# Minibinder design against a DUF3850 domain

This site on a DUF3850 domain-containing protein from Bacilli poses a mixed chemical problem. An exposed strand edge offers backbone hydrogen bonds, while the surface beside it sets hydrophobic side chains among polar and charged ones. A binder has to cover the greasy parts without leaving polar groups buried and unpaired.

Target sequence: MNPSDSINLRFDHKLKILPEYYYAVEDGRKTFEIRKNDRGFHLGQTVLLQKHSESRYTGDNILVEITYMTDYEQKDGYVVFGFRKLFEIPGKFNDEEEQSDE

Starting binder, 63 residues: DEERKKKKKRSNSLRLQFWKISDNDYDVRVEIFDENGKITQRLRFKDMKKSEIEEILKFSLKQ

Computed backbone of the complex, before any changes:
Amino acid sequence: MNPSDSINLRFDHKLKILPEYYYAVEDGRKTFEIRKNDRGFHLGQTVLLQKHSESRYTGDNILVEITYMTDYEQKDGYVVFGFRKLFEIPGKFNDEEEQSDE
Amino acid sequence: DEERKKKKKRSNSLRLQFWKISDNDYDVRVEIFDENGKITQRLRFKDMKKSEIEEILKFSLKQ
């Protein structure tokens, strides 16, 4: 791709995820989410997991694909979905935001 | 109307721009749009390796 190239990637859902759970997903220890199914999660859909803490996005994001779903033994309206990681957008260096405003 | 179409078109999406600085050195800008088409994160990555970008490119080809 040359410097002027641009890509748009759509995702089906977005979810805020606390840092400790984000790290578990990043490390491959957590491969599922338990959520109220208020937006219609389905097999094959993509979900952007957005690391979020103290009322702000950190810049760390992981895109996942739903590979398994069940509501077995869940409260009404809740689902468990399993996923595989597609790619990570690390916040390793983000000079545009700096994220230091108080 | 046109504003609603643009908003819906950008809804729940990532916009990525790539600049090749050298053979294994890329600058990448990422904008993340919410369900209302509003940008919620703007990220810029320097010194990204080709291998790091290839995972994103593989996924984009499947879209």
């Amino acid at each position: 791709m040359n410097p002027s190239d641009s890509i748009n990637l759509r995702f089906d859902h977005k979810l805020k995820i606390l840092p400790e759970y984000y790290y578990a997903v990043e490390d491959g220890r957590k491969t599922f989410e338990i959520r109220k199914n208020d937006r219609g999660f389905h097999l094959g859909q993509t979900v952007l997991l957005q690391k979020h803490s103290e009322s702000r996005y950190t810049g760390d994001n992981i895109l996942v694909e739903i590979t398994y779903m069940t509501d077995y033994e869940q409260k009404d309206g809740y689902v468990v979905f399993g996923f595989r990681k597609l790619f990570e957008i690390p916040g390793k260096f983000n000079d545009e935001e700096e994220q230091s405003d108080e | 109307d046109e504003e609603r179409k643009k908003k819906k078109k950008r809804s729940n999406s990532l916009r990525l721009q790539f600049w090749k600085i050298s053979d294994n050195d890329y600058d990448v800008r990422v904008e993340i749009f919410d369900e209302n088409g509003k940008i919620t994160q703007r990220l810029r990555f320097k010194d990204m390796k080709k291998s790091e970008i290839e995972e994103i490119l593989k996924f984009s080809l499947k879209q």

In the starting model, the binder's first strand pairs with the target's edge strand, from D5 to F11. Its second strand lies against target F11, L48 and I89, the following loop reaches target Y57, G59, N61 and P90, and its second helix covers target I7, L9 and F87.

Every structure here is modelled, and every verdict on binding is a prediction drawn from the modelled interface, with nothing measured. Each variant is built on and compared with the reference, the best design up to that point.

## W19V

W19V is a better predicted binder than the starting design and becomes the reference. In the binder's first strand, W19 packs on target P3, whereas valine makes no lasting target contact. Elsewhere, binder R15, Q41 and L43 gain packing on target N8, F93 and G91 respectively, and binder S60 leaves target I7. Removing the bulky indole may let the rest of the interface settle more closely.

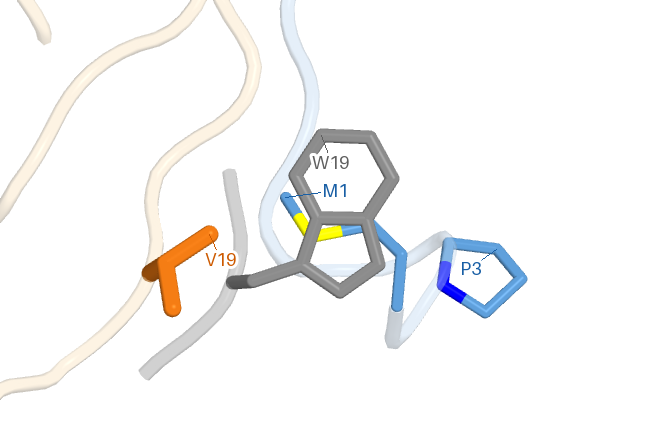
W19V beside target M1 and P3, with the old side chain gray, the new one orange and target residues blue. Only one of the repeated predictions is pictured each time, with dashes for its possible hydrogen bonds; the discussion ignores those that don't recur across predictions.

## R15A

R15A is predicted to weaken binding greatly, and the reference keeps its arginine. That side chain extends from the binder's first strand to pack on target N8, while alanine only grazes target I7 and N8. Contacts also shift farther away, with binder V30 losing target I89. The position probably needs enough length to reach across the paired strands.

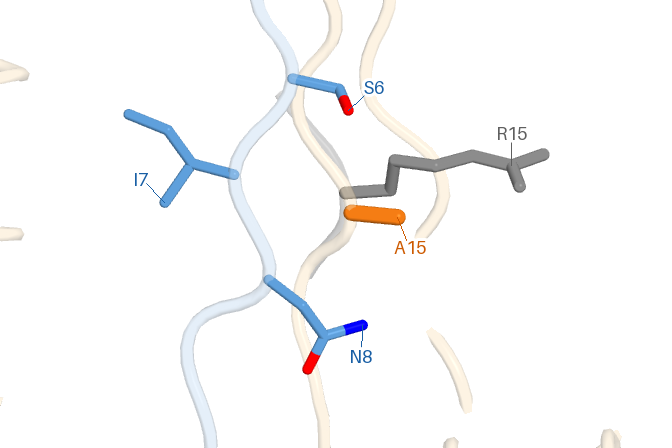
R15A with target S6, I7 and N8.

## F45Y

The F45Y variant is a much poorer predicted binder and is set aside. Binder loop residue F45 packs on target I89 and P90. Tyrosine keeps both, adds target G91 and hydrogen-bonds to the backbone of target G59, but binder Q41 loses its hydrogen bond to target N61 and its packing on F93. Fitting in the extra hydroxyl may disturb the loop by more than the new bond repays.

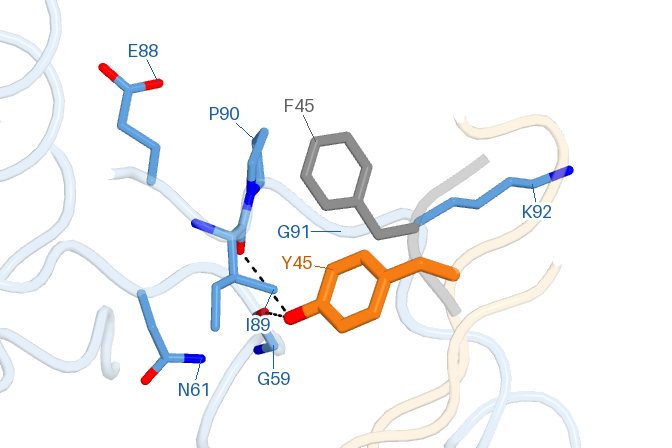
F45Y among target G59, N61 and residues E88 to K92.

## I56A

I56A is expected to hurt badly, so isoleucine stays. From the binder's second helix, both residues touch target F87, but a methyl group can cover far less of an aromatic ring. Thinner hydrophobic packing is a likely cause. The binder's loop also loses contact with target G91 and F93, although binder L14 and L16 pick up some new packing.

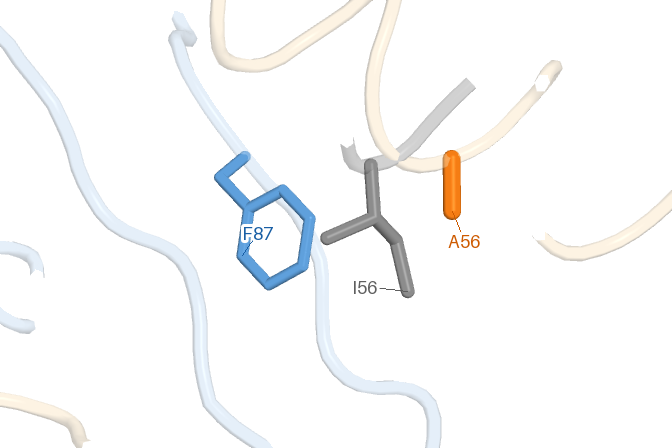
I56A and target F87, with the old binder laid onto the new pose.

## L16A

Predicted binding weakens sharply with L16A, which is not kept. Binder L16, in the first strand, pairs its backbone with target I7 and packs its side chain on target L9. Alanine preserves the pairing and touches I7 but no longer reaches L9, and binder L14 and V30 lose target F11 and I89 respectively. Backbone pairing apparently needs the support of a well-fitted side chain.

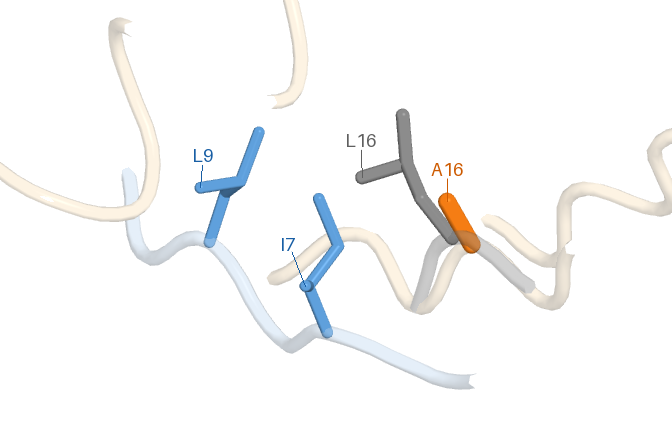
L16A next to target I7 and L9.

## R15K/I32V

Together, R15K/I32V make a far poorer predicted binder, and neither is adopted. Lysine in the binder's first strand still packs on target N8 and adds S6. In the second strand, I32 packs on target F11 and L48, which the shorter valine hardly reaches. Binder L14 and V30 also lose target I89. Lost hydrophobic cover is a plausible explanation, but neither mutation is tested alone, so the effect cannot be assigned to one.

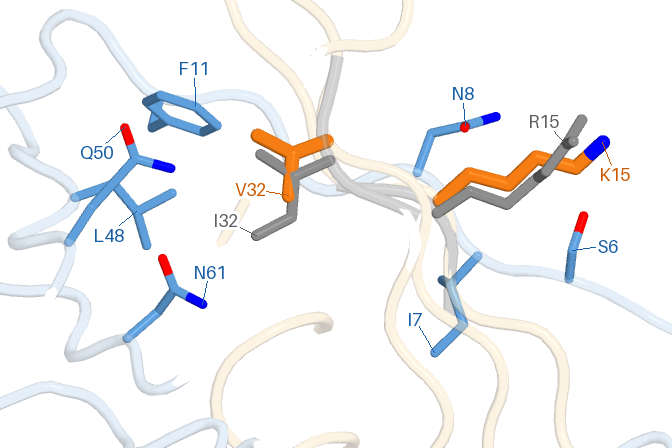
R15K/I32V with target S6, I7, N8, F11, L48, Q50 and N61.

## F33L

F33L leaves predicted binding about the same, and the reference is unchanged. F33, in the binder's second strand, only brushes target F11, and leucine has no steady contact. Binder K9 and S13 lose target R10, and binder R15 loses target N8, at little apparent cost. The aromatic ring seems to contribute little to the interface.

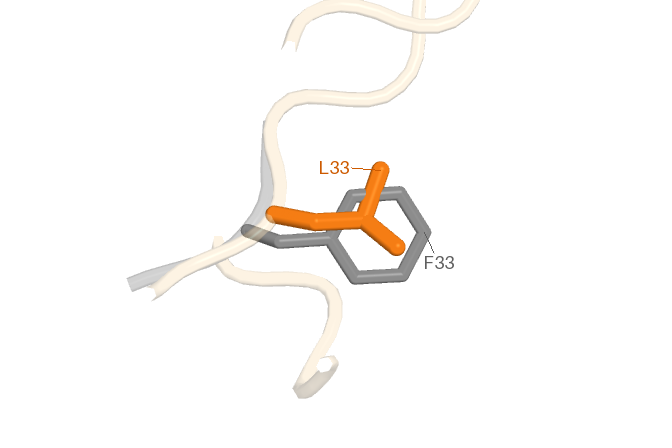
F33L, with no target residue close enough to be drawn.

## L16I

L16I is predicted to weaken binding severely and is discarded. Like leucine, isoleucine in this first-strand position pairs with the backbone of target I7 and packs on target L9, so the local contacts do not explain the result. Farther off, binder I32 loses target F11 and binder Q41 loses target F93. Taken with L16A, this suggests that leucine's particular shape matters, since isoleucine has the same size but branches nearer the backbone.

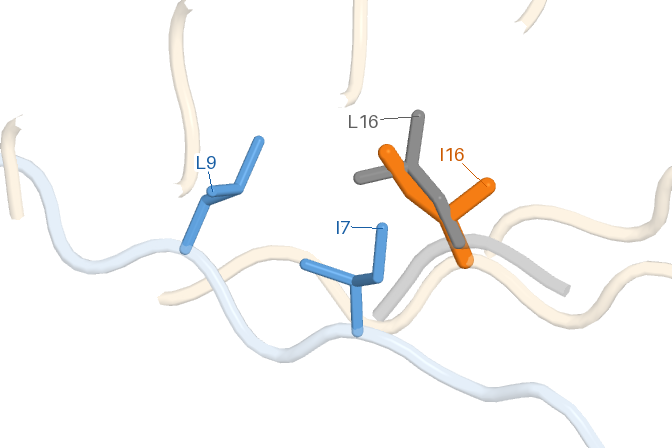
L16I alongside target I7 and L9.

## D34L

The D34L variant is a much poorer predicted binder, so aspartate remains. This binder loop residue makes only glancing contact with target K14, and leucine does little more with target F11 and K14. The pose shifts, however: binder E35 loses its salt bridge to target K14, and binder L16 and I32 come off target L9 and L48 respectively. Aspartate may help shape the loop or complement the nearby positive charge.

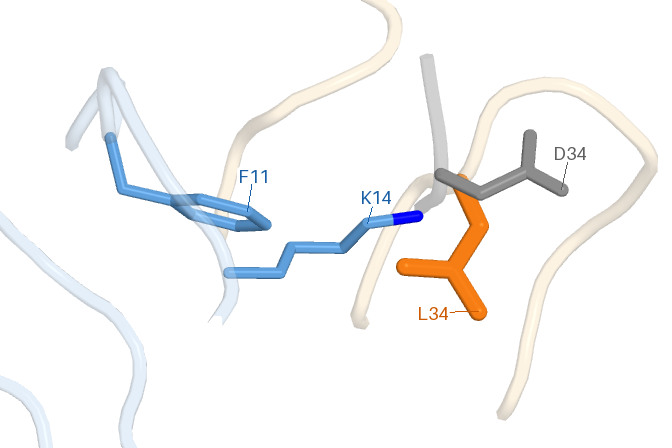
D34L near target F11 and K14.

## R42M

R42M makes no appreciable difference to predicted binding and is not carried forward. At this binder loop position, arginine and methionine both merely skim target K92, F93, N94 and E97. Arginine forms no salt bridge with E97, which may be why its charge can go without penalty.

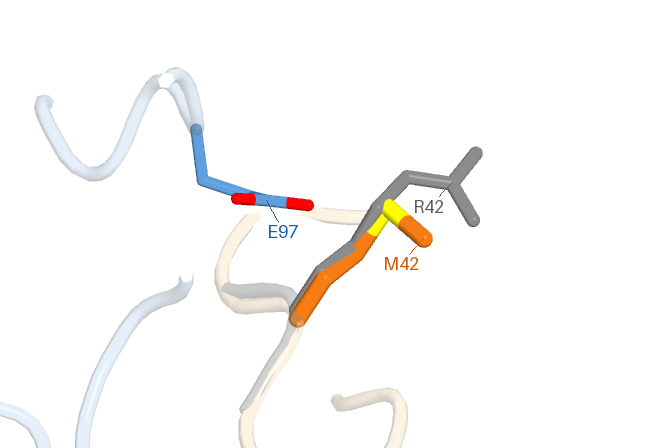
R42M with target E97.

## F45V

F45V is predicted to strengthen binding and joins W19V in the reference. The binder loop's phenylalanine packs on target I89 and P90, whereas valine in this model packs on P90 alone, and binder L14 also loses I89. The contacts therefore do not account for the gain. Given the tyrosine result, one reading is that space is tight here and a compact hydrophobic residue lets the loop sit more comfortably.

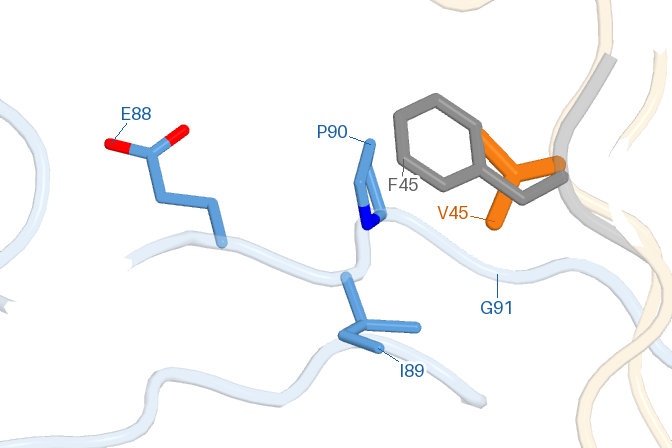
F45V against target E88, I89, P90 and G91.

## R44K

With R44K, predicted binding is essentially unchanged, and the reference retains arginine. Both residues hydrogen-bond from the binder's loop to target K92, backbone to backbone, so a similar side chain can presumably serve equally well. A new hydrogen bond from binder N12 to the backbone of target D12 brings no clear benefit.

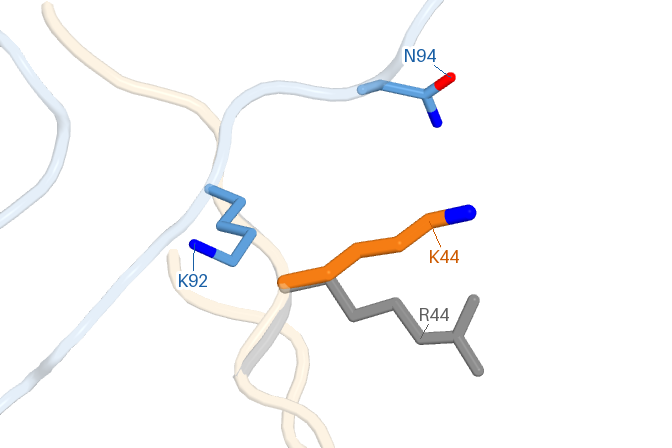
R44K beside target K92 and N94.

## R15Q

R15Q is expected neither to help nor to hurt, and the reference stands. Glutamine in the binder's first strand replaces arginine's packing on target N8 with hydrogen bonds to N8 and the backbone of target I7. Binder S13 also bonds to N8, while binder L14 loses packing on target L9. Set against R15A, this suggests that reaching N8 matters more than carrying a positive charge.

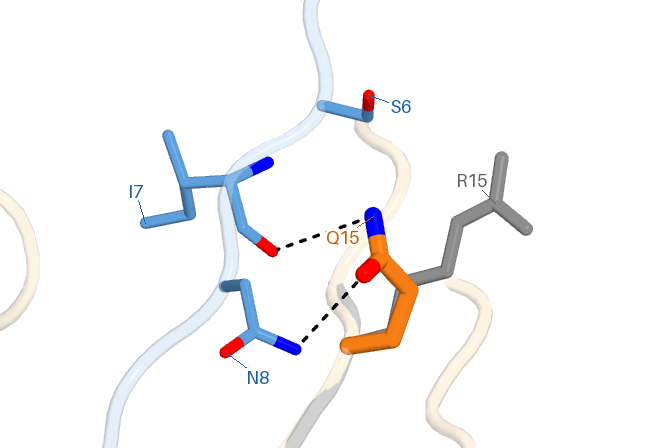
R15Q with target S6, I7 and N8.

## L14R

L14R is expected to hurt binding greatly and is dropped. In the binder's first strand, L14 pairs with the backbone of target L9 and packs among target L9, F11 and F87. Arginine keeps only the F11 contact and hydrogen-bonds to the backbone of target D12. The pose shifts, and binder N12 loses its pairing with target F11. The hydrophobic cluster probably cannot accommodate a charge, and the strand pairing suffers with it.

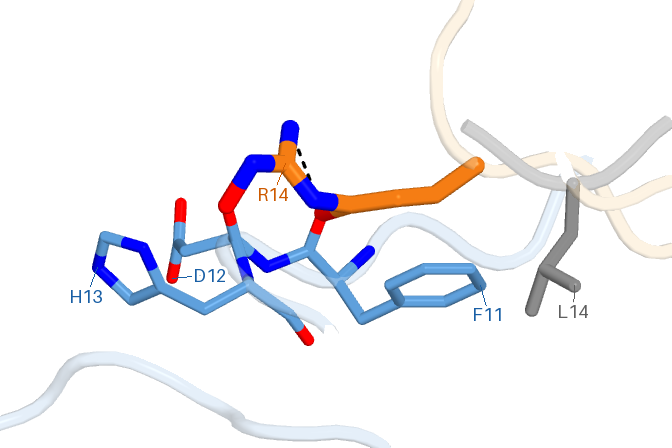
L14R with target F11, D12 and H13, the old binder laid onto the new pose.

## T40L/L43P

T40L/L43P is a better predicted binder, and both loop mutations enter the reference. Binder T40 scarcely touches target Y57, whereas leucine packs on target K14. Proline keeps binder L43's contacts with target G59, G91 and F93 but gives up K92. Binder N12 gains hydrogen bonds to target K14 and the D12 backbone, and binder L14 regains target I89, while some contact with target R10 is lost. Leucine may cover the lysine's aliphatic stem and proline may stiffen the loop, but their contributions cannot be separated.

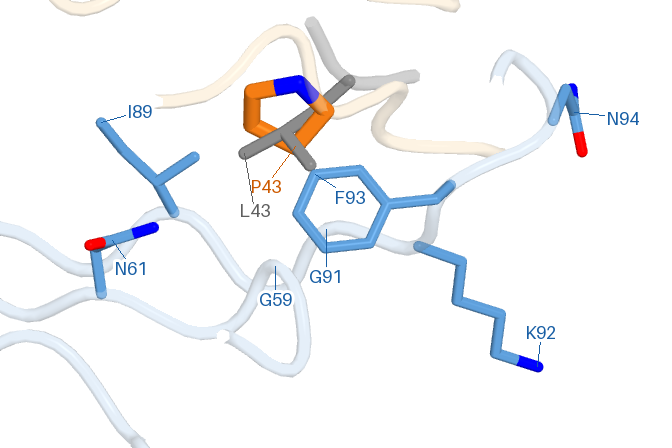
L43P among target G59, N61, I89 and residues G91 to N94.

## Q63L

Q63L is predicted to weaken binding, so glutamine is retained. At the binder's C-terminus, Q63 packs on target L9 and R10 and hydrogen-bonds to the R10 backbone. Leucine keeps only the L9 packing, and binder L16 loses its own contact with L9. An amide likely suits this spot because it can satisfy an exposed backbone group.

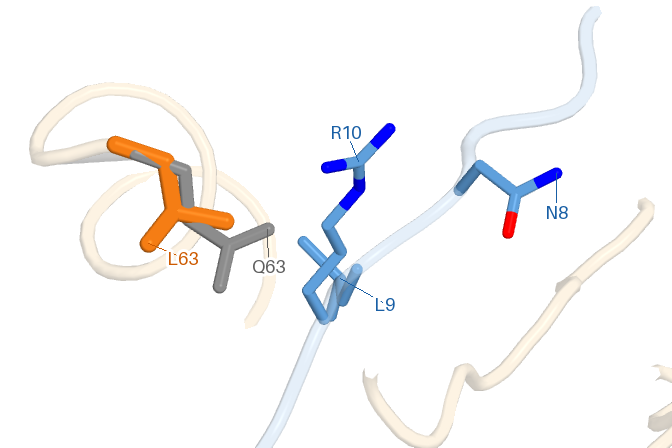
Q63L with target N8, L9 and R10.

## The resulting design

The best design overall is W19V/T40L/L43P/F45V, a far better predicted binder than the start, with a confidently modelled interface.

Final sequence: DEERKKKKKRSNSLRLQFVKISDNDYDVRVEIFDENGKILQRPRVKDMKKSEIEEILKFSLKQ

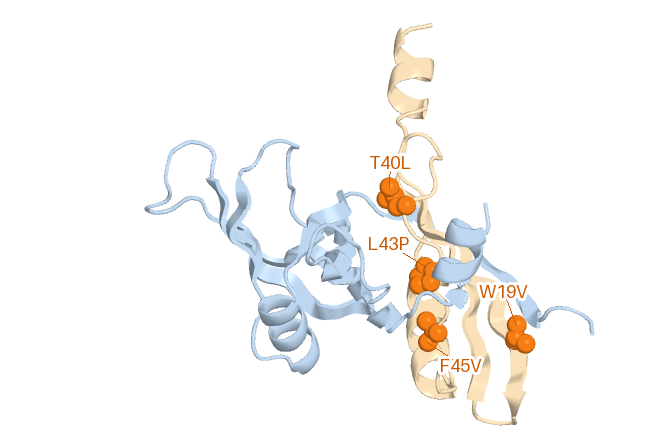
The whole final complex, with the target pale blue, the binder pale orange and side chains that differ from the start as orange spheres.

## What this target wants

The predictions favor a binder strand paired with the backbone of target I7, L9 and F11 and backed by closely fitted hydrophobic side chains. Binder L14 covers target L9, F11, F87 and I89, binder L16 covers target I7 and L9, and binder I56 rests on target F87. Binder I32, on target F11 and L48, also looks worth keeping, though it is only changed as part of a pair. Binder F59 adds broad hydrophobic cover but is untested.

Around this core, the models favor arginine or glutamine at binder position 15, near target N8, and glutamine at 63 for the target R10 backbone. They also favor keeping binder D34 beside E35, which forms the salt bridge with target K14. Valine is preferred to the aromatic residues tried at binder positions 19 and 45, and L40 and P43 are favored as a pair. Positions 33, 42 and 44 tolerate the substitutions tried.

The changes to avoid, on these predictions, are a charge at binder position 14, alanine at 15, 16 or 56, isoleucine at 16, leucine at 34 or 63, and tyrosine at 45. An added hydrogen bond or a conservative substitution is no guarantee of a gain, so each change is best judged by how the whole interface responds.